Engineer: The target is an archaeal M67 family peptidase: MRVSGKLVKKMVEHAREKAEEEEVCGIILGKNNRALMVMRATNTSENPEYIYSMSARDIIRASDTAEELGYEVIGFYHSHPCGSPVPSGIDVARATWDGAYYIILNLKGNIKAWRWQENKKRFSEEKLIIE

The starting binder is a nanobody, numbered sequentially rather than by an antibody scheme: QVQLQESGGGLVQAGGSLRLSCAASRSDVRLHVFNWYRQPPGMQRELVATIILYFLTNYADSVKGRFTISRDRARNTVYLQMNSLKPEDTGVYYCNAILYFRYTDDSDEYWGQGTQVTVSS

Predicted complex (target, then binder):
Amino acid sequence: MRVSGKLVKKMVEHAREKAEEEEVCGIILGKNNRALMVMRATNTSENPEYIYSMSARDIIRASDTAEELGYEVIGFYHSHPCGSPVPSGIDVARATWDGAYYIILNLKGNIKAWRWQENKKRFSEEKLIIE
Amino acid sequence: QVQLQESGGGLVQAGGSLRLSCAASRSDVRLHVFNWYRQPPGMQRELVATIILYFLTNYADSVKGRFTISRDRARNTVYLQMNSLKPEDTGVYYCNAILYFRYTDDSDEYWGQGTQVTVSS
Repeated sequence: MRVSGKLVKKMVEHAREKAEEEEVCGIILGKNNRALMVMRATNTSENPEYIYSMSARDIIRASDTAEELGYEVIGFYHSHPCGSPVPSGIDVARATWDGAYYIILNLKGNIKAWRWQENKKRFSEEKLIIE
Repeated sequence: QVQLQESGGGLVQAGGSLRLSCAASRSDVRLHVFNWYRQPPGMQRELVATIILYFLTNYADSVKGRFTISRDRARNTVYLQMNSLKPEDTGVYYCNAILYFRYTDDSDEYWGQGTQVTVSS
């Protein structure tokens, strides 16, 4: 997965605004394996310290924006404020979109990319190329 | 107006399978969210499965791993594949769709008339 340093900075800034109190989340727009834009989403979870949830409205707004720009929704990002940039058991339990890109980051600036494999019910680590 | 038409309900023995279909009457209307609900006998209607756009799915814990929601954009149809059926899956199954308006916070919600699913021992 390819992502600009500018987009990484945007995701890190989003995560740091909520610090240790909440996981943040957002939607990645781009083409193929290249992230071109990120859009913040509101974490609607009742337990936002440990889990994230996105509204359909945020996802549909991102889909509309992608359509207008000639991009696609290609995946999501979220933060683990006090953890590692590795999918949690809850992330594995809730993922359903085959081939979707996931960027997971922490407040220390550690960042990893993952790809969901629906047939295996697991994330595979994707090489993250910051350009 | 959008109309939702369900089909595929019926009587099946425990352990069996059924595939429900929900066809939307307007292919030119971009429906964003489809839900399957069910109403067991004497109980409240409950959410079973959700599909957002074409690819984001979510399931009730009671059906996770047994039911699969999918969508055929070309046929403007949503499906619920129900495997390993149990007597507790018995109920009326409803298709529900939501249209979100661009540039506002408004939405329209549409309901099908329901299809009976009965799972016998």

Where does it sit?

Analyst: All structures and binding effects here are predictions, and none of these nanobodies has been made or assayed. The site centers on a target helix bearing nonpolar Ala56, Ile59 and Ile60, bordered by Arg57, Ser63, Asp64 and Glu67. All three binder CDR loops touch it, and CDR2 also reaches target Phe76, Thr96 and Trp97.

Engineer: What do Phe101Tyr and Ser107Ile do in CDR3?

Analyst: Predicted affinity increases, and this mutant becomes the parent. Neither old residue has a stable contact, and both new ones only graze target Arg57, so the contacts leave the gain unexplained.

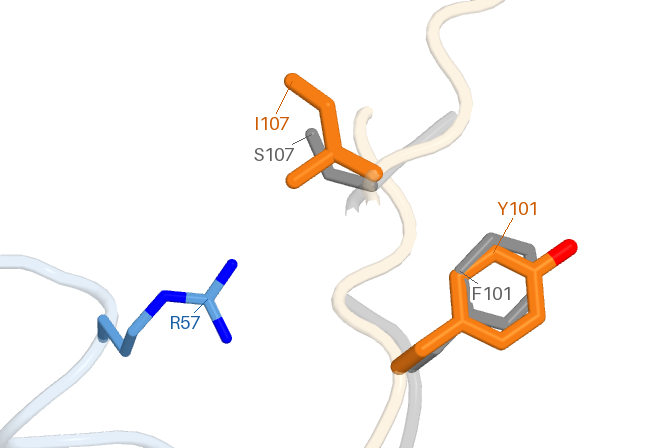
Phe101Tyr and Ser107Ile near target Arg57, with old side chains gray, new ones orange and target residues blue. Here and below, any dashes link polar atoms that lie close in one sampled model; only those that persist from model to model count as bonds in the text.

Engineer: What about Ile52Phe in CDR2 with Tyr100Glu in CDR3?

Analyst: Predicted affinity decreases sharply. In the parent, Ile52 lies against target Ala56 and Ile59, and Tyr100 against target Arg57 and Ile60. The mutant cannot be placed reliably. A charge may be costly on that largely nonpolar surface, but either substitution could be responsible.

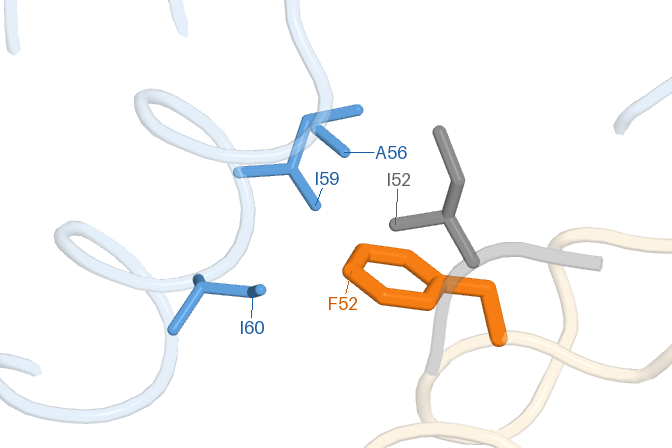
Ile52Phe with target Ala56, Ile59 and Ile60.

Engineer: And His32Asp in CDR1 with Leu56Phe in CDR2?

Analyst: The pair increases predicted affinity and is carried forward. Position 32 still touches target Ile60, and position 56 target Ile59 and Phe76. Binder Tyr101 and Asp106 gain backbone hydrogen bonds to target Arg57, perhaps outweighing losses such as binder Arg102's salt bridge to target Glu67. Neither substitution can be credited alone.

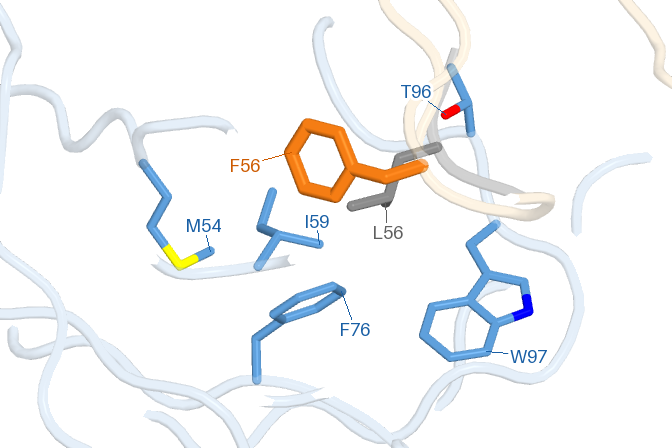
Leu56Phe with target Met54, Ile59, Phe76, Thr96 and Trp97.

Engineer: How does Tyr100Val with Asp105Tyr fare in CDR3?

Analyst: There is a large decrease in predicted affinity. Binder Tyr100 spans target Ala56, Arg57 and Ile60, whereas valine reaches only Ile60. Position 105 trades a backbone hydrogen bond to target Arg57 for contact with target Arg61 and a hydrogen bond to Asp64. These apparently cannot replace the lost hold around Arg57.

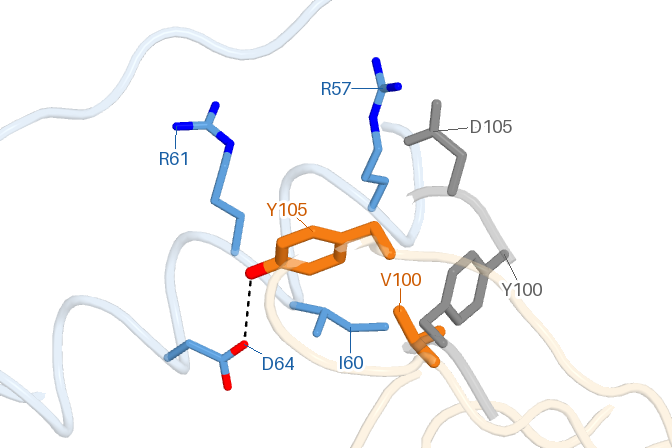
Tyr100Val and Asp105Tyr near target Arg57, Ile60, Arg61 and Asp64, with the parent overlaid on the new pose.

Engineer: Suppose Ile52Phe comes with the reversion Phe56Leu.

Analyst: Predicted affinity decreases steeply. Both positions keep their partners, while binder Phe52 adds target Ile60 and binder Leu56 adds target Trp97. The contacts don't account for the loss, and touching more residues need not mean a better fit.

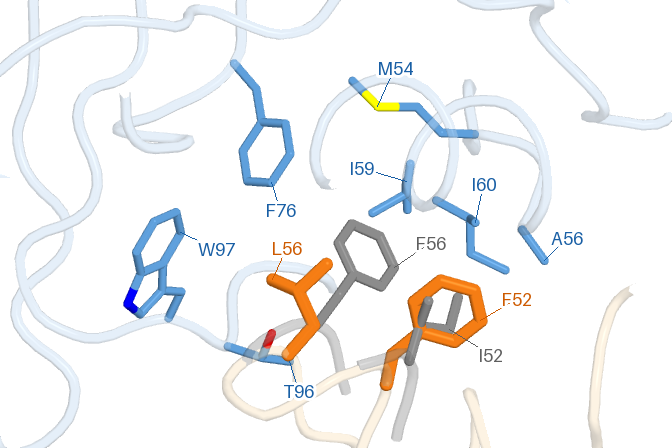
Ile52Phe and Phe56Leu with target Ala56, Ile59, Ile60, Phe76 and Trp97.

Engineer: What does Tyr100Asn do alone?

Analyst: It greatly decreases predicted affinity. The short, polar asparagine makes no lasting contact where the ring covers target Ala56, Arg57 and Ile60. Binder Tyr101 takes over some of that packing, but it and Asp106 lose their backbone bonds to target Arg57. The ring probably both covers the helix and positions CDR3.

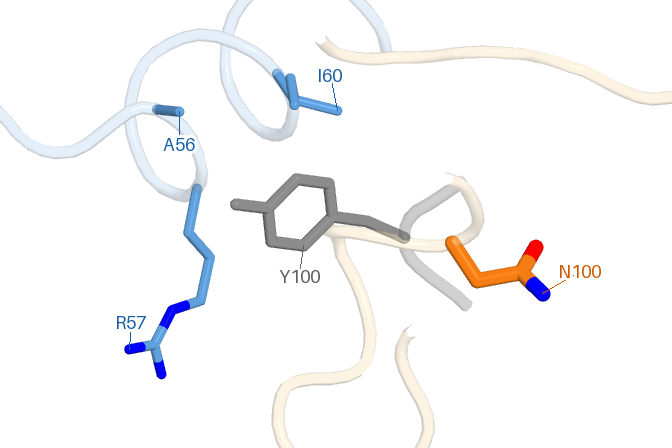
Tyr100Asn with target Ala56, Arg57 and Ile60.

Engineer: And Arg102Met, further along CDR3?

Analyst: Predicted affinity decreases. Methionine rests against target Arg57, Ile60 and Arg61 but gives up the salt bridge to target Asp64. Binder Arg30 also loses its bridge to target Glu67. Charge pairing seems worth more than extra packing at this acidic edge.

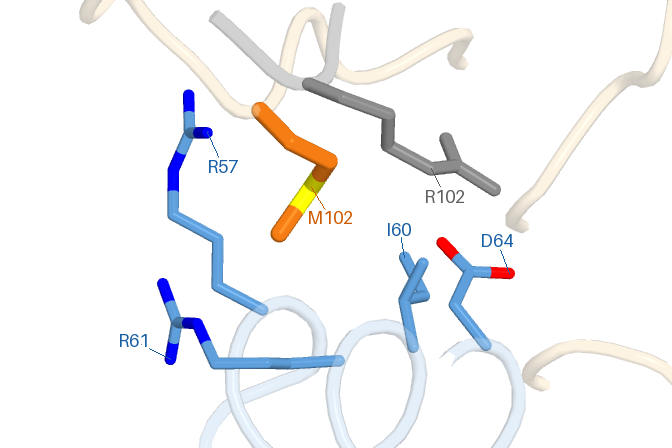
Arg102Met with target Arg57, Ile60, Arg61 and Asp64.

Engineer: What happens with Tyr100Leu and Asp106Asn?

Analyst: This mutant shows a decrease in predicted affinity. Position 106 keeps its backbone bond to target Arg57, while leucine touches target Ala56 and Arg57 but misses Ile60. Reduced coverage is the likelier cause, though the two effects aren't separated.

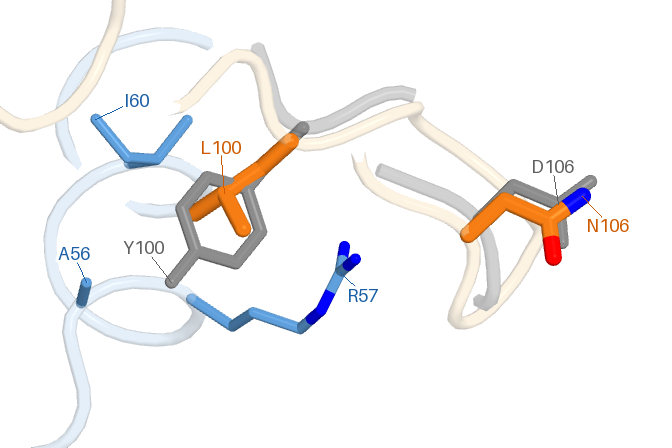
Tyr100Leu and Asp106Asn with target Ala56, Arg57 and Ile60.

Engineer: How about Phe55Leu in CDR2 together with Asp105Tyr?

Analyst: Together they decrease predicted affinity. Position 55 keeps target Trp97 but loses Val73. Binder Tyr105 lies along the helix and hydrogen-bonds to target Asp64, while the backbone bonds from positions 101, 105 and 106 to target Arg57 disappear. Either loss could matter.

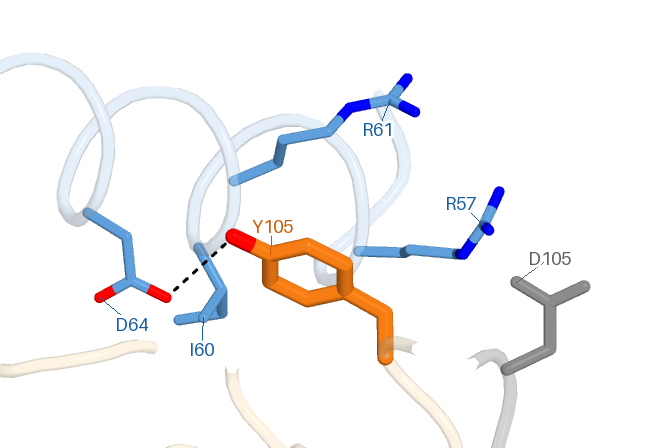
Asp105Tyr near target Arg57, Ile60, Arg61 and Asp64, with the parent overlaid on the new pose.

Engineer: What of Ile52Tyr with Phe56Tyr?

Analyst: Predicted affinity is about unchanged, so the parent stays. Binder Tyr52 still meets target Ala56 and Ile59, and binder Tyr56 adds target Met54 to Ile59 and Phe76. A ring can evidently fit at 52, so bulk alone cannot explain the Ile52Phe mutants.

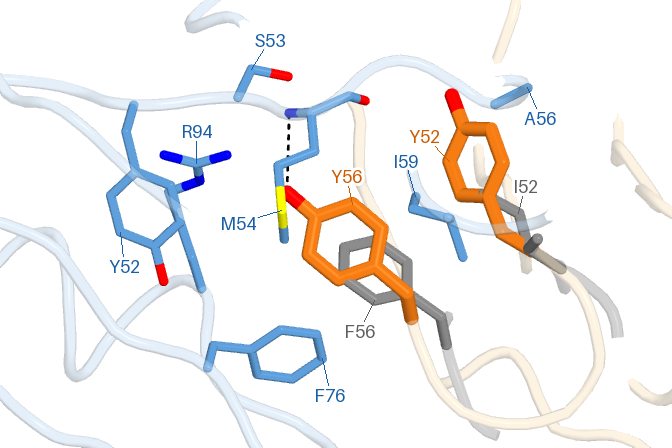
Ile52Tyr and Phe56Tyr among target residues including Met54, Ala56, Ile59 and Phe76.

Engineer: What does Leu53Ser do in CDR2?

Analyst: It increases predicted affinity and joins the parent. Leucine's contact with target Ile60 gives way to a hydrogen bond with target Ser63. Binder Ile52 now reaches target Ile60, binder Tyr54 hydrogen-bonds to target Glu72, and binder Phe55 meets target Phe76. The small polar side chain may let the whole loop settle closer.

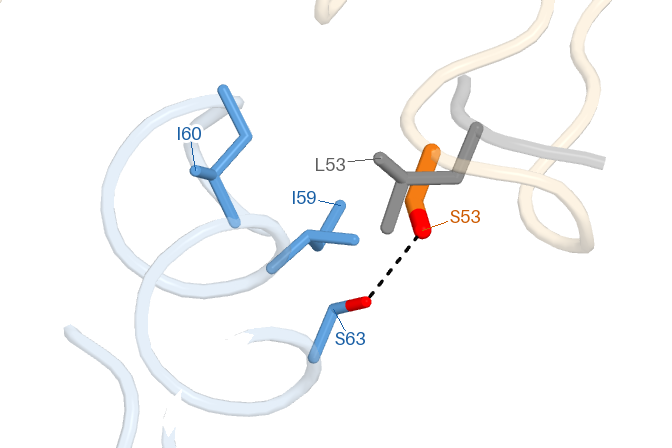
Leu53Ser with target Ile59, Ile60 and Ser63.

Engineer: And Ile52Thr?

Analyst: Predicted affinity decreases greatly. Threonine keeps target Ile60 but loses Ala56 and Ile59, and the hydrogen bonds from binder Ser53 and Tyr54 vanish. A smaller, more polar residue seems unable to anchor CDR2 on this hydrophobic patch.

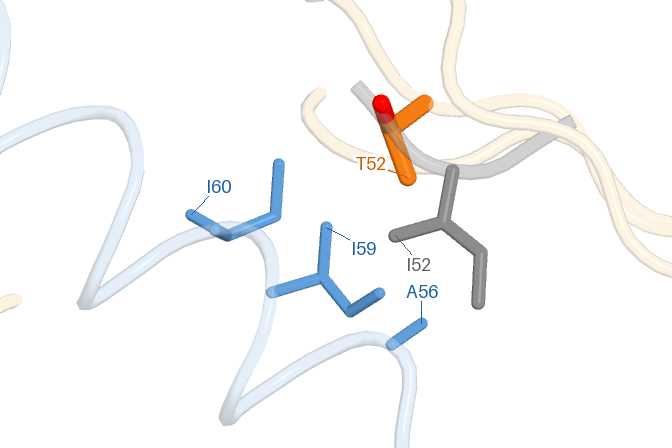
Ile52Thr with target Ala56, Ile59 and Ile60.

Engineer: How does Phe56Val compare?

Analyst: Predicted affinity holds about level, and the parent keeps phenylalanine. Valine loses target Met54 but still touches Ile59 and Phe76, suggesting that this contact doesn't require a ring.

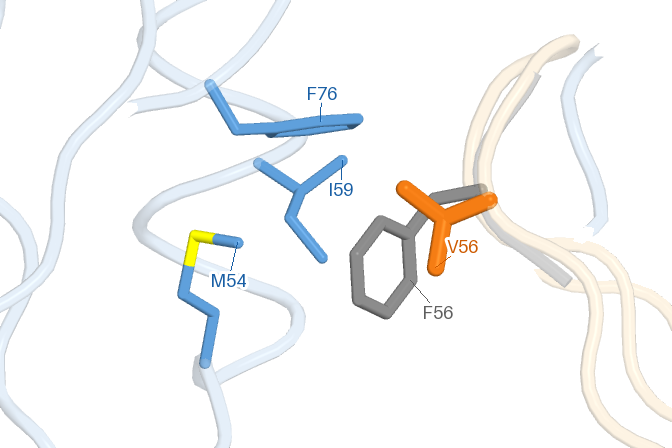
Phe56Val with target Met54, Ile59 and Phe76.

Engineer: What about Ile52Leu with Thr57Ala, both in CDR2?

Analyst: A large decrease in predicted affinity follows. Leucine retains target Ala56 and Ile59 but not Ile60. Alanine loses the hydrogen bond to target Thr96 and only brushes it. The altered branching, the lost bond or both may be responsible.

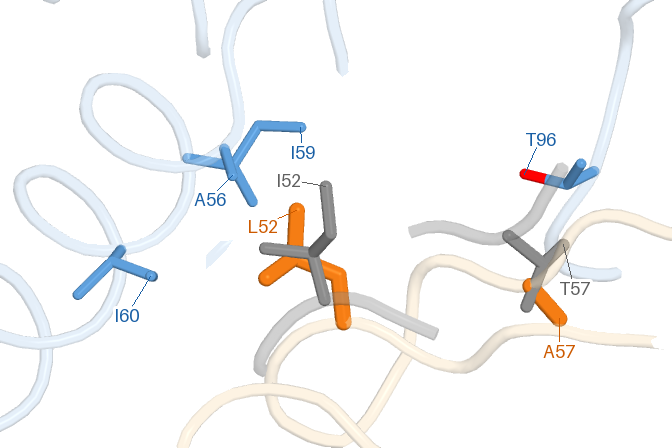
Ile52Leu and Thr57Ala with target Ala56, Ile59, Ile60 and Thr96.

Engineer: And Ser53Tyr with Tyr101Ser?

Analyst: Predicted affinity decreases. Binder Ser101 preserves the backbone bond to target Arg57. Position 53 exchanges its hydrogen bond to target Ser63 for bonds to Asp64 and Glu67, but binder Tyr54 loses target Glu72 and binder Phe55 loses target Phe76. Bulk at 53 may unseat the loop, although Ser101 could contribute.

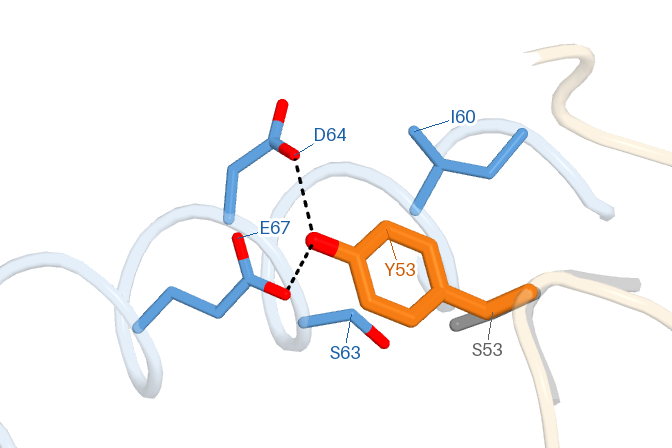
Ser53Tyr with target Ile60, Ser63, Asp64 and Glu67.

Engineer: What does Thr57Val do?

Analyst: It leaves predicted affinity much the same and isn't adopted. Valine lacks threonine's hydroxyl, yet sits against target Thr96 and makes a backbone hydrogen bond to it. A similar shape seems sufficient.

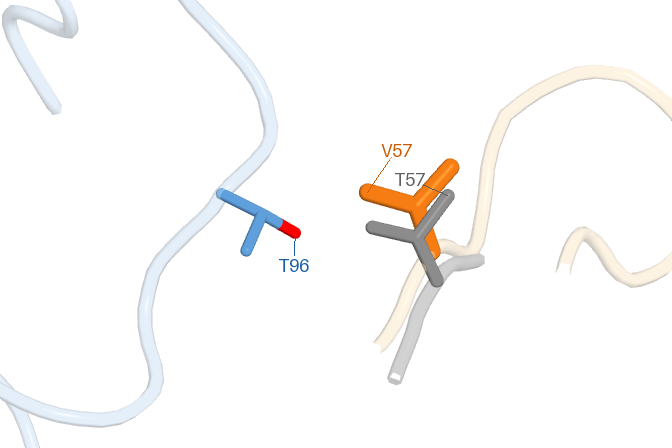
Thr57Val with target Thr96.

Engineer: How about Asp32Tyr in CDR1?

Analyst: That substitution decreases predicted affinity. Tyrosine keeps target Ile60 and adds packing and a hydrogen bond with target Asp64, but binder Arg102 loses its salt bridge there. Binder Ile52 also loses target Ile60, and binder Asp106 its bond to target Arg57. The ring may displace better interactions than it supplies.

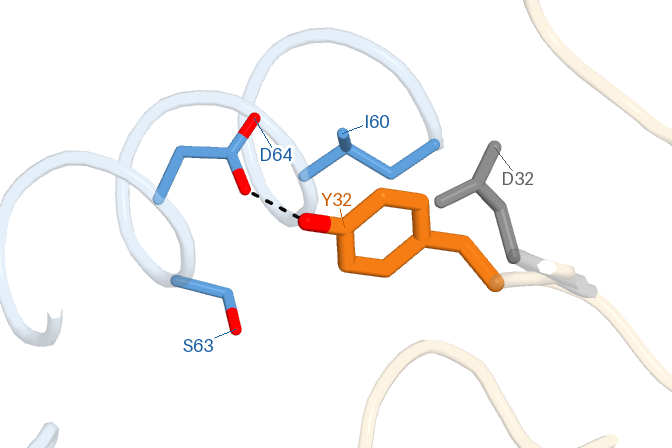
Asp32Tyr with target Ile60, Ser63 and Asp64.

Engineer: And the reversion Tyr101Phe?

Analyst: Predicted affinity hardly moves, so tyrosine stays. Both residues bond to target Arg57 through the backbone, which suggests the hydroxyl is dispensable.

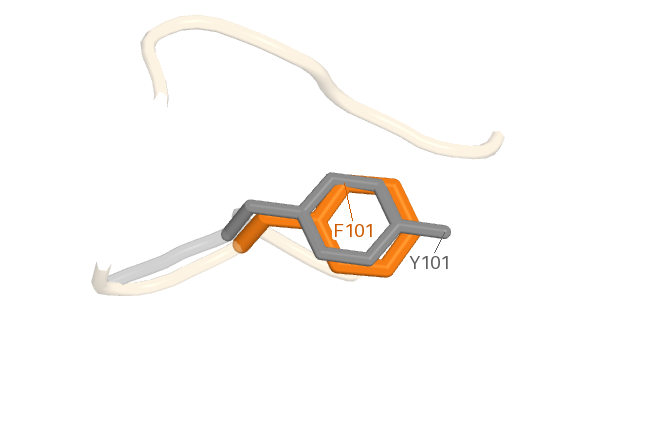
Tyr101Phe, with no target residue near enough to draw.

Engineer: Which design is best overall?

Analyst: The parent carrying His32Asp, Leu53Ser, Leu56Phe, Phe101Tyr and Ser107Ile, whose predicted affinity is far above the starting binder's and whose interface is confidently modelled: QVQLQESGGGLVQAGGSLRLSCAASRSDVRLDVFNWYRQPPGMQRELVATIISYFFTNYADSVKGRFTISRDRARNTVYLQMNSLKPEDTGVYYCNAILYYRYTDDIDEYWGQGTQVTVSS

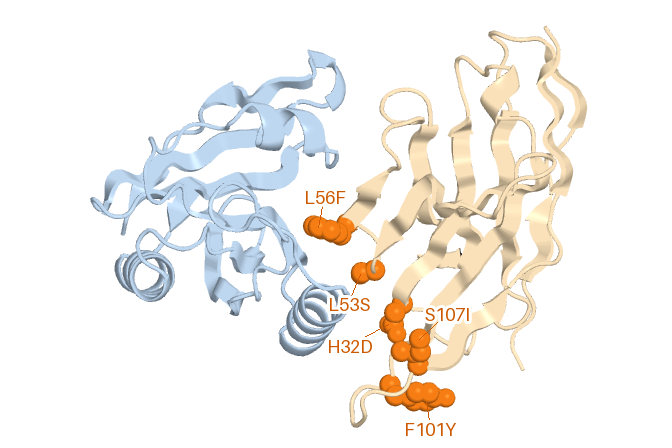
The final complex, with the target pale blue, the binder pale orange and side chains that differ from the start as orange spheres.

Engineer: So what does this target want from a binder?

Analyst: The predictions favor hydrophobic cover over target Ala56, Ile59 and Ile60, supplied by binder Ile52 and Tyr100. Every mutant replacing Tyr100 loses predicted affinity, and at 52 only tyrosine, paired with Tyr56, holds level. A small polar residue is favored at 53, where serine bonds to target Ser63 and appears to help seat binder Tyr54 and Phe55. Binder position 56 accepts nonpolar side chains of different sizes against target Ile59 and Phe76, and 57 accepts threonine or valine beside target Thr96.

Around that core, the predictions favor binder Arg30 and Arg102 opposite target Glu67 and Asp64, with CDR3 making backbone hydrogen bonds to target Arg57. They disfavor small polar residues at 52 or 100, removing the charge at 102, and tyrosines that reach target Asp64 at the expense of existing bonds.